Researcher: The binder covers a largely helical, acid-rich surface on a phage protein from Acetobacter. It is an antibody Fv, numbered sequentially along each chain.

Target: MSQPKESALVAQAFQSILEKSGQNCVTLPWADVYAIADRKHWTDKAHEETRYELHDRGITIGYGKHFVIVAKDEDFAPLKGASA

Starting design: VH: QVQLVQSGAEVVKPGASVKVSCKASGYTFTDQEIHWVRQAPGQGLEWIGSIYPKLDKTNYAQKFQGRATLTVDTSISTAYMELSRLRSDDTAVYYCTRRNWGRGRALDVWGKGTTVTVSS VL: DIVMTQTPLSLSVTPGQPASISCKSSQSPRDSGGNYVFSWYLQKPGQSPQSLIYKVSNRFSGVPDRFSGSGSGTDFTLKISRVEAEDVGVYYCGQSLYKRVTFGSGTKVEIK

Co-folded model of the target and the binder:
Amino acid sequence: MSQPKESALVAQAFQSILEKSGQNCVTLPWADVYAIADRKHWTDKAHEETRYELHDRGITIGYGKHFVIVAKDEDFAPLKGASA
Amino acid sequence: QVQLVQSGAEVVKPGASVKVSCKASGYTFTDQEIHWVRQAPGQGLEWIGSIYPKLDKTNYAQKFQGRATLTVDTSISTAYMELSRLRSDDTAVYYCTRRNWGRGRALDVWGKGTTVTVSS
Amino acid sequence: DIVMTQTPLSLSVTPGQPASISCKSSQSPRDSGGNYVFSWYLQKPGQSPQSLIYKVSNRFSGVPDRFSGSGSGTDFTLKISRVEAEDVGVYYCGQSLYKRVTFGSGTKVEIK
């Protein structure tokens, strides 16, 4: 089974969650993220593939230690002092 | 300055293959997609496909699936387009271009083009 | 694939007069964030294409303000308020949504 198909379905699920929330940005506990992806592990490649699929939907994703952040890209502003 | 520098003109025979290079500079090569677009004499722009260097992930127009192969060498910031089983109607100028996620995913920087002439 | 239908195929314009180019897409090139992934390109004689406008209406750096883009849904327009000799070439609309790109057939703009 090809990786692009799995990542596209995961990205679609994140998009639906964001749209249903009515918010520009949501946070999800990792337990929900693992359930959405139907996985026990997220590799660096899976992180980047999901980001790649979401970017074409106008959505950015941030993988935190405790939570995952999903936001509409045009409304996301980087913090001052963060590396560029 | 962001630049895409393409390899020189090619004259090839029907049935052969051609490989065109596109060397990128002035930006982080792995952060943006490289797209390939061709233009036959007197005709419009025709999309061939794309490659995302960070993931080595490709997309092809249906017309070119099975004939075009897009690759990258990230160590030298270079993308390649190979087209096999060439026919006379493959005679065109072949462009590489960058799809810029920071400019609305537009094709914002274009190479000068590589003329490929298929003649018997 | 999203089909881009561009009209007219050619324009012959008296210098200083306006020009208008229409592009219709078979599906809206809008992402879920509300962004149109729709651009206009100009290919001057003997040159590679250059980007004029992204996201329907945003001019690239160095593009004169006599160029304006507009539209929504599936209908988009490029206007040149006063055509100059340097504006001669072929104009293409293009969409680049979802990692796939399609172009209109082009509009050749000439000076009378």

Modeller: None of these binders has been made or tested, so every structure and outcome is computed.

Researcher: The first round is heavy-chain Tyr52→Asn, in CDR-H2, where the ring rests against the target's own Tyr52. Is my colleague right to expect poorer binding than with the template, our best design so far?

Modeller: No, predicted binding is comparable, so the template stays. Asn still meets target Tyr52, suggesting that a ring is dispensable here.

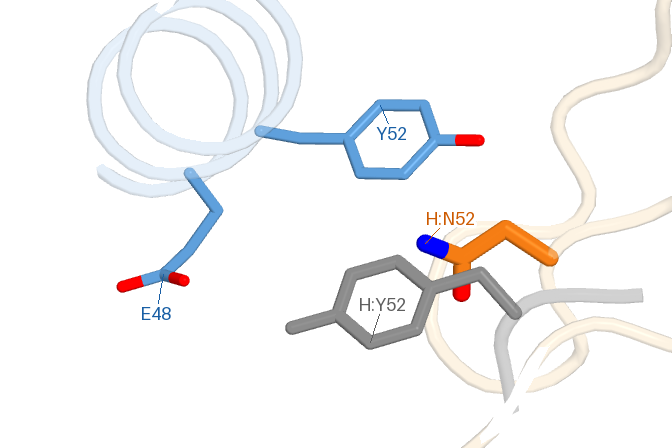
Heavy-chain Tyr52→Asn near target Glu48 and Tyr52, with the old side chain gray, the new one orange and target residues blue. The close-ups each come from a single predicted structure, whose polar contacts are dashed; the text follows the consensus of the predictions, so the two can differ.

Researcher: Next are heavy-chain Lys54→Ser and Trp101→Tyr. The lysine touches target Glu48, and the CDR-H3 tryptophan lies against target Tyr52 and His55. Is the predicted binder stronger or weaker?

Modeller: Weaker, with no reliable pose. Losing a positive charge near acids or shrinking the aromatic surface could be responsible.

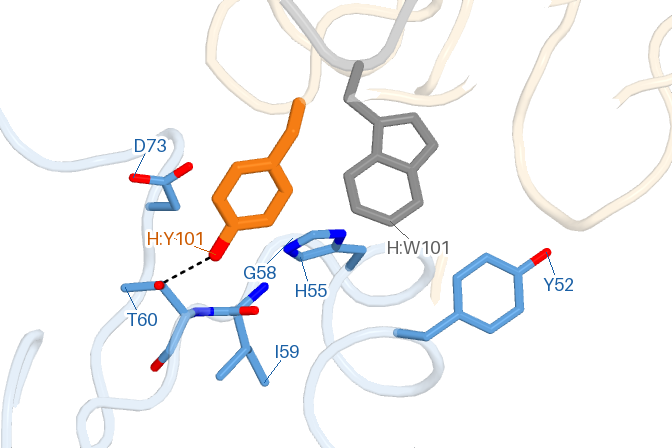
Heavy-chain Trp101→Tyr near target Tyr52 and His55.

Researcher: Light-chain Asp31, in CDR-L1, contacts target Arg57 and hydrogen-bonds to the Gly58 backbone. After Asp31→Glu, is modelled binding more or less avid?

Modeller: Apparently neither. Glu keeps the Arg57 contact, loses the hydrogen bond and brings its charge near target Glu74, so extra length seems to offer nothing.

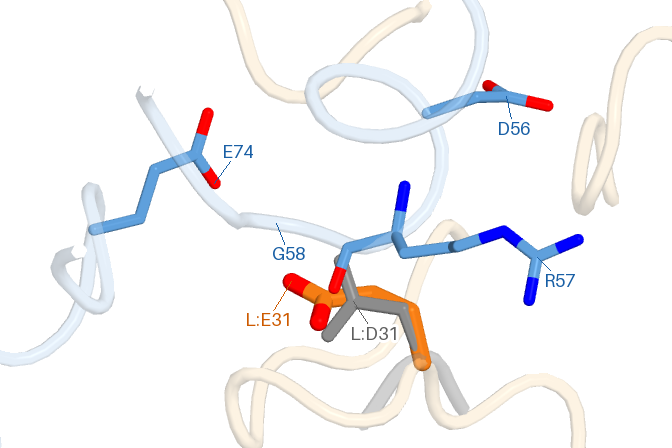
Light-chain Asp31→Glu near target Arg57, Gly58 and Glu74.

Researcher: Heavy-chain Tyr52 touches target Tyr52, and heavy-chain Arg105 hydrogen-bonds to the backbone of target His55 and Asp56. Would Tyr52→Asp with Arg105→Tyr be expected to raise or lower binding?

Modeller: Lower it, most likely, and the pose is uncertain. Adding an acid while removing a base plausibly suits this acidic surface poorly.

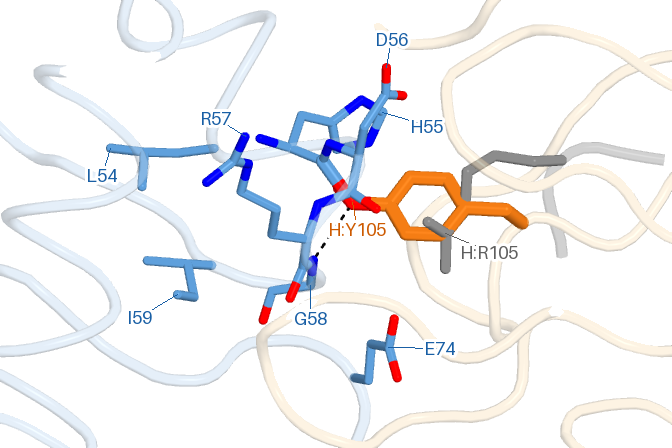
Heavy-chain Arg105→Tyr near target His55 and Asp56.

Researcher: Light-chain Ser32 hydrogen-bonds to target Gln15, and light-chain Gly33 pairs backbones with target Arg57. My colleague expects Ser32→Leu with Gly33→Phe to bind more poorly. Is that so?

Modeller: Yes, the prediction agrees, and no convincing pose emerges. Bulky hydrophobic groups may crowd this polar contact, or the loop may need glycine's flexibility at position 33.

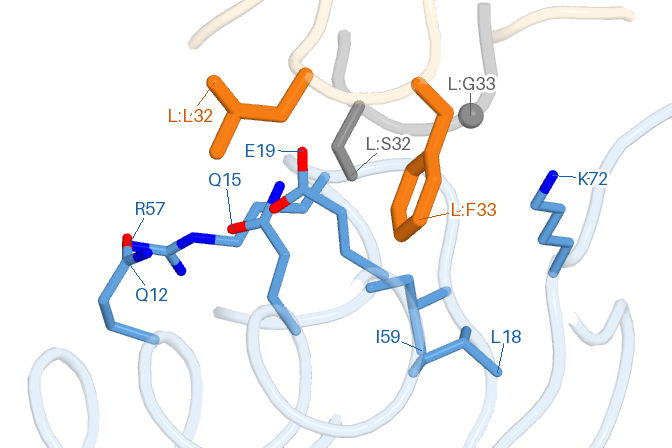
Light-chain Ser32→Leu and Gly33→Phe near target Gln15, Glu19 and Arg57.

Researcher: Heavy-chain Tyr52 leans on target Tyr52, which heavy-chain Asn59 only grazes. Do Tyr52→Leu and Asn59→Tyr make a stronger or weaker predicted binder?

Modeller: Neither. Leu preserves the contact and Tyr59 hydrogen-bonds to target Glu53, while heavy-chain Lys54 leaves target Glu48. Gains and losses may cancel.

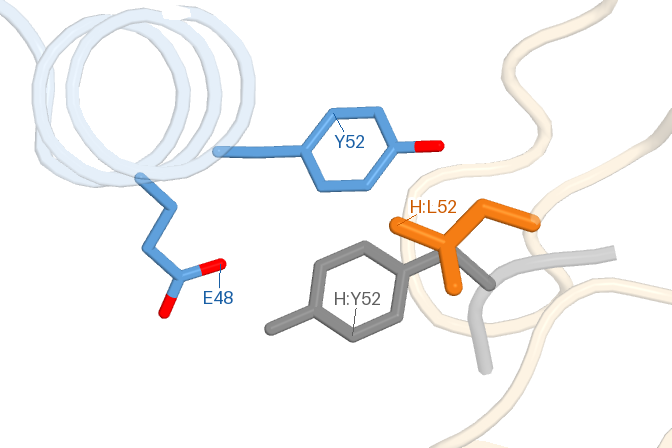
Heavy-chain Tyr52→Leu near target Glu48 and Tyr52.

Researcher: Now heavy-chain Glu33→Ile and Arg105→Ser. Glu33, in CDR-H1, hydrogen-bonds to target Tyr52 but sits near the like-charged Asp56, and Arg105 holds the target backbone. Is binding modelled as more or less avid?

Modeller: Less avid, it seems, without a dependable pose. Ile cannot form Glu33's hydrogen bond and Ser may be too short to reach the backbone, which could outweigh any relief of repulsion.

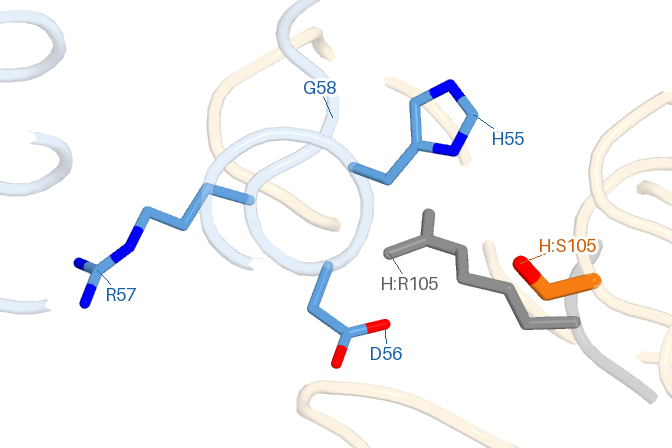
Heavy-chain Arg105→Ser near target His55 and Asp56.

Researcher: Would light-chain Ser32→Arg, replacing the hydroxyl that bonds to target Gln15, be expected to raise or lower binding?

Modeller: It would likely leave it unchanged. Arg forms a salt bridge with target Glu19 and a backbone bond with Arg57, but loses the Gln15 hydrogen bond. The position evidently has room, yet the exchange brings no clear benefit.

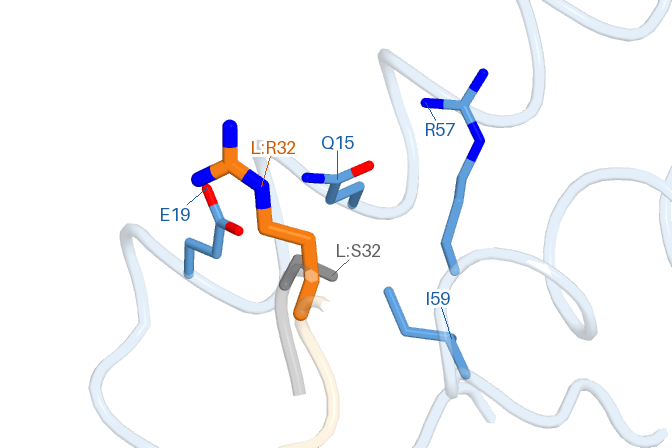
Light-chain Ser32→Arg near target Gln15, Glu19 and Arg57.

Researcher: Heavy-chain Tyr52 and Leu55 both touch target Tyr52, and the leucine also covers Glu48 and Glu49. Is my colleague right that Tyr52→Phe with Leu55→Arg should bind more poorly?

Modeller: Yes, according to the prediction, which settles on no firm pose. Since position 52 tolerates Asn and Leu, I suspect the loss of Leu55's hydrophobic packing, though that mutation is not isolated.

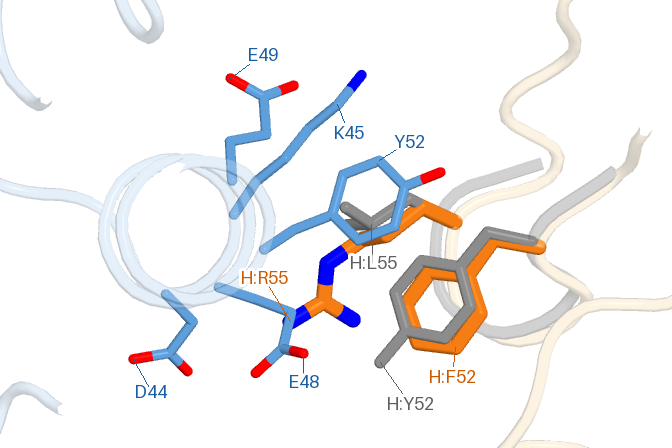
Heavy-chain Leu55→Arg and Tyr52→Phe, overlaid on the template's pose, near target Glu48, Glu49 and Tyr52.

Researcher: Heavy-chain Lys57 lies along target Tyr52. Is Lys57→Arg a stronger or weaker binder in the model?

Modeller: Neither; it is predicted to bind equivalently. Arg keeps that packing and adds a salt bridge with target Glu53, perhaps worth little because water competes for surface charges.

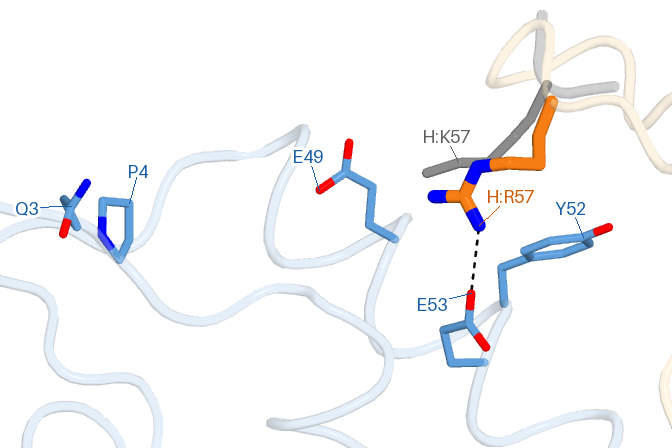
Heavy-chain Lys57→Arg near target Tyr52 and Glu53.

Researcher: Heavy-chain Lys54 meets target Glu48, and light-chain Asn35 brushes target Glu74. After Lys54→Arg and Asn35→Trp, is predicted binding more or less avid?

Modeller: Less avid, and the binder cannot be placed with confidence. Arg conserves the charge, so a large indole beside an acidic loop is my guess at the cause.

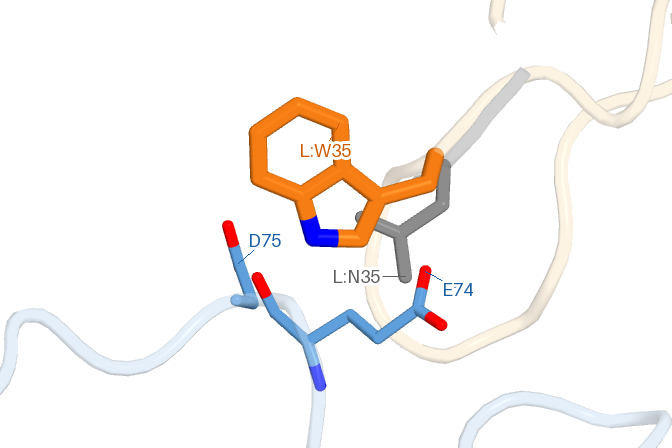
Light-chain Asn35→Trp near target Glu74 and Asp75.

Researcher: Heavy-chain Asn59 hardly reaches target Tyr52, while light-chain Ser32 bonds to target Gln15. Should Asn59→Val with Ser32→Gln raise or lower binding?

Modeller: Neither, in the prediction. Val makes no lasting contact, while Gln rests on target Gln15 and Arg57 and bonds to the latter through its backbone. Both positions seem permissive, and the starting design remains the template.

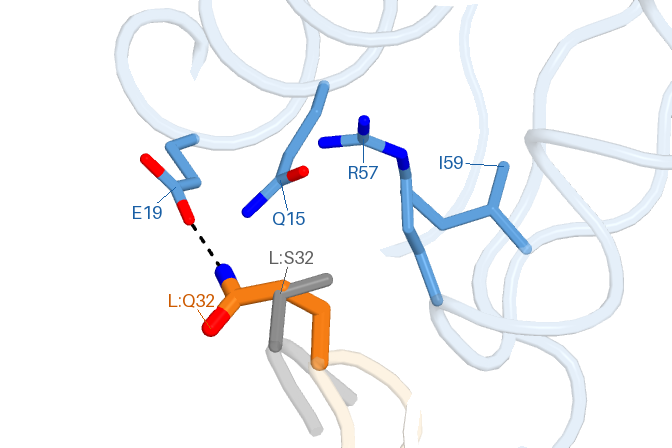
Light-chain Ser32→Gln near target Gln15 and Arg57.

Researcher: Next come heavy-chain Arg105→Asn, at the contact with the target's His55 and Asp56 backbone, and light-chain Asn35→Arg, at the faint contact with target Glu74. Is my colleague right to expect poorer binding?

Modeller: No, it is predicted to bind more strongly and becomes the template. Asn105 keeps the Asp56 backbone bond. Arg35 also bonds there, lies against target Arg57 and forms a salt bridge with Glu74, while light-chain Lys55 now touches target Glu74 and Asp75. A long cation seems well suited to spanning helix and acidic loop, but the mutations share the credit.

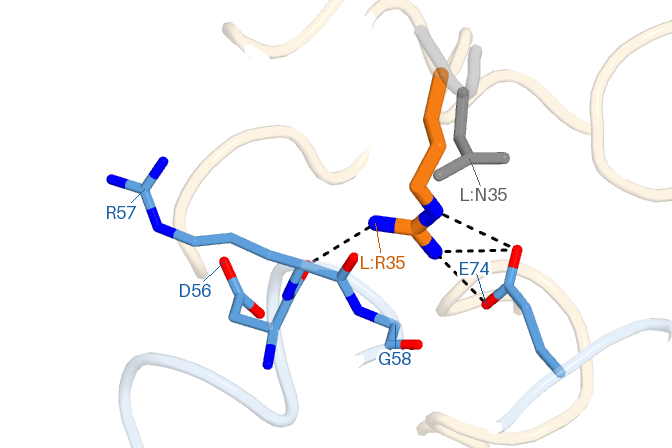
Light-chain Asn35→Arg, with the earlier binder overlaid, near target Asp56, Arg57 and Glu74.

Researcher: In CDR-H3, heavy-chain Arg99 forms a salt bridge with target Asp56, and Gly102 skims target Asp73 and Glu74. Do Arg99→His and Gly102→Tyr give a stronger or weaker predicted binder?

Modeller: A far weaker one, with no trustworthy pose. Histidine is shorter and mostly neutral, so it probably forfeits the salt bridge, and tyrosine may distort the loop.

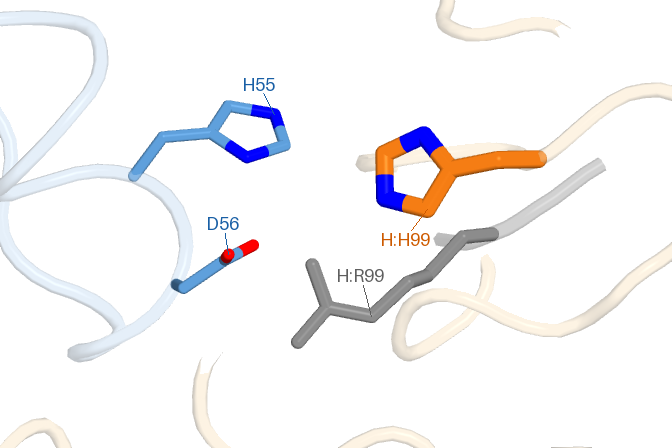
Heavy-chain Arg99→His near target His55 and Asp56.

Researcher: In the current template, light-chain Asp31 makes only glancing contact with target Gln15 and Arg57. After Asp31→Tyr, is modelled binding more or less avid?

Modeller: More avid, it seems, so this mutation is carried forward. Tyr lies against target Asp56 and Arg57 and hydrogen-bonds to Asp56, although light-chain Lys55 loses its contacts. Unlike Glu earlier, it removes a negative charge and supplies a broad ring, both plausible advantages here.

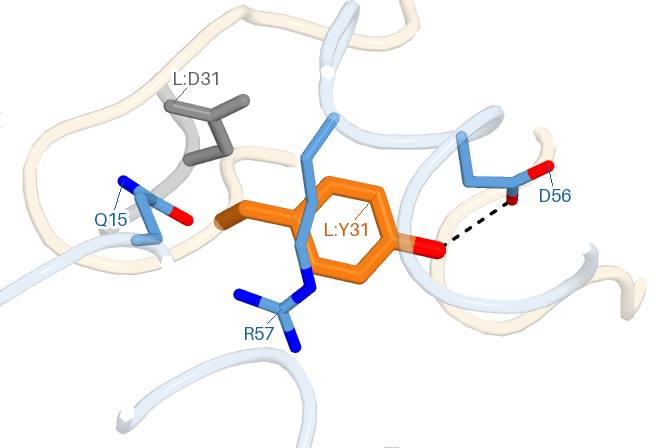
Light-chain Asp31→Tyr near target Gln15, Asp56 and Arg57.

Researcher: Heavy-chain Arg99 pairs with target Asp56, and the light-chain Ser32 backbone now bonds to target Gln12 and Gln15. Would Arg99→Lys with Ser32→Gly be expected to raise or lower binding?

Modeller: Raise it, most likely, and both are kept. Lys retains the salt bridge. Gly32 itself scarcely contacts the target, but the backbone of light-chain Tyr31 now bonds to target Gln15, and those of Gly33 and Gly34 to target Glu19. Glycine may let the loop settle closer, though the two effects cannot be separated.

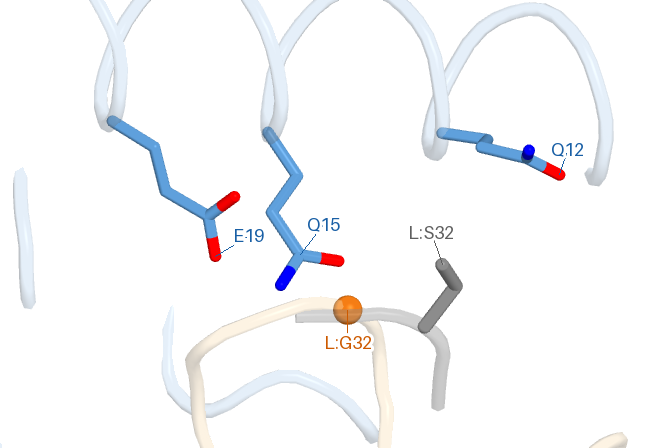
Light-chain Ser32→Gly near target Gln12, Gln15 and Glu19.

Researcher: Which design is best overall?

Modeller: This last one, carrying heavy-chain Arg99→Lys and Arg105→Asn with light-chain Asp31→Tyr, Ser32→Gly and Asn35→Arg. Its predicted binding is far better than at the start, with moderate confidence in the interface.

Final design: VH: QVQLVQSGAEVVKPGASVKVSCKASGYTFTDQEIHWVRQAPGQGLEWIGSIYPKLDKTNYAQKFQGRATLTVDTSISTAYMELSRLRSDDTAVYYCTRKNWGRGNALDVWGKGTTVTVSS VL: DIVMTQTPLSLSVTPGQPASISCKSSQSPRYGGGRYVFSWYLQKPGQSPQSLIYKVSNRFSGVPDRFSGSGSGTDFTLKISRVEAEDVGVYYCGQSLYKRVTFGSGTKVEIK

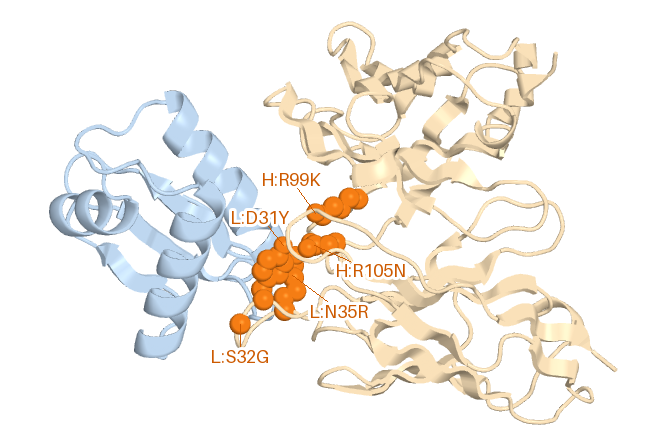
The final complex, with the target pale blue, the binder pale orange and the changed side chains as orange spheres.

Researcher: What does this target want from a binder?

Modeller: The predictions favor surrounding target Asp56 with cations and hydrogen-bond donors: Lys99, Trp101 and Asn105 on the heavy chain, and Tyr31, Arg35 and Lys99 on the light chain. Target Tyr52 takes packing from heavy-chain Leu55 and Trp101 and a hydrogen bond from heavy-chain Glu33. Positive side chains suit the outlying acids, with heavy-chain Lys54 and Lys57 facing target Glu48 and Glu49, and light-chain Arg35 and Lys55 facing the Glu74 and Asp75 loop. A glycine-rich CDR-L1 offers its backbone to target Gln15 and Glu19.

They argue against losing the charge at heavy-chain 99, disturbing heavy-chain Glu33, Leu55 or Trp101, and placing large aromatics at light-chain 33 or 35 or heavy-chain 102, although each warning comes from paired mutations. An added salt bridge at light-chain 32 or heavy-chain 57 is not enough by itself to improve predicted binding.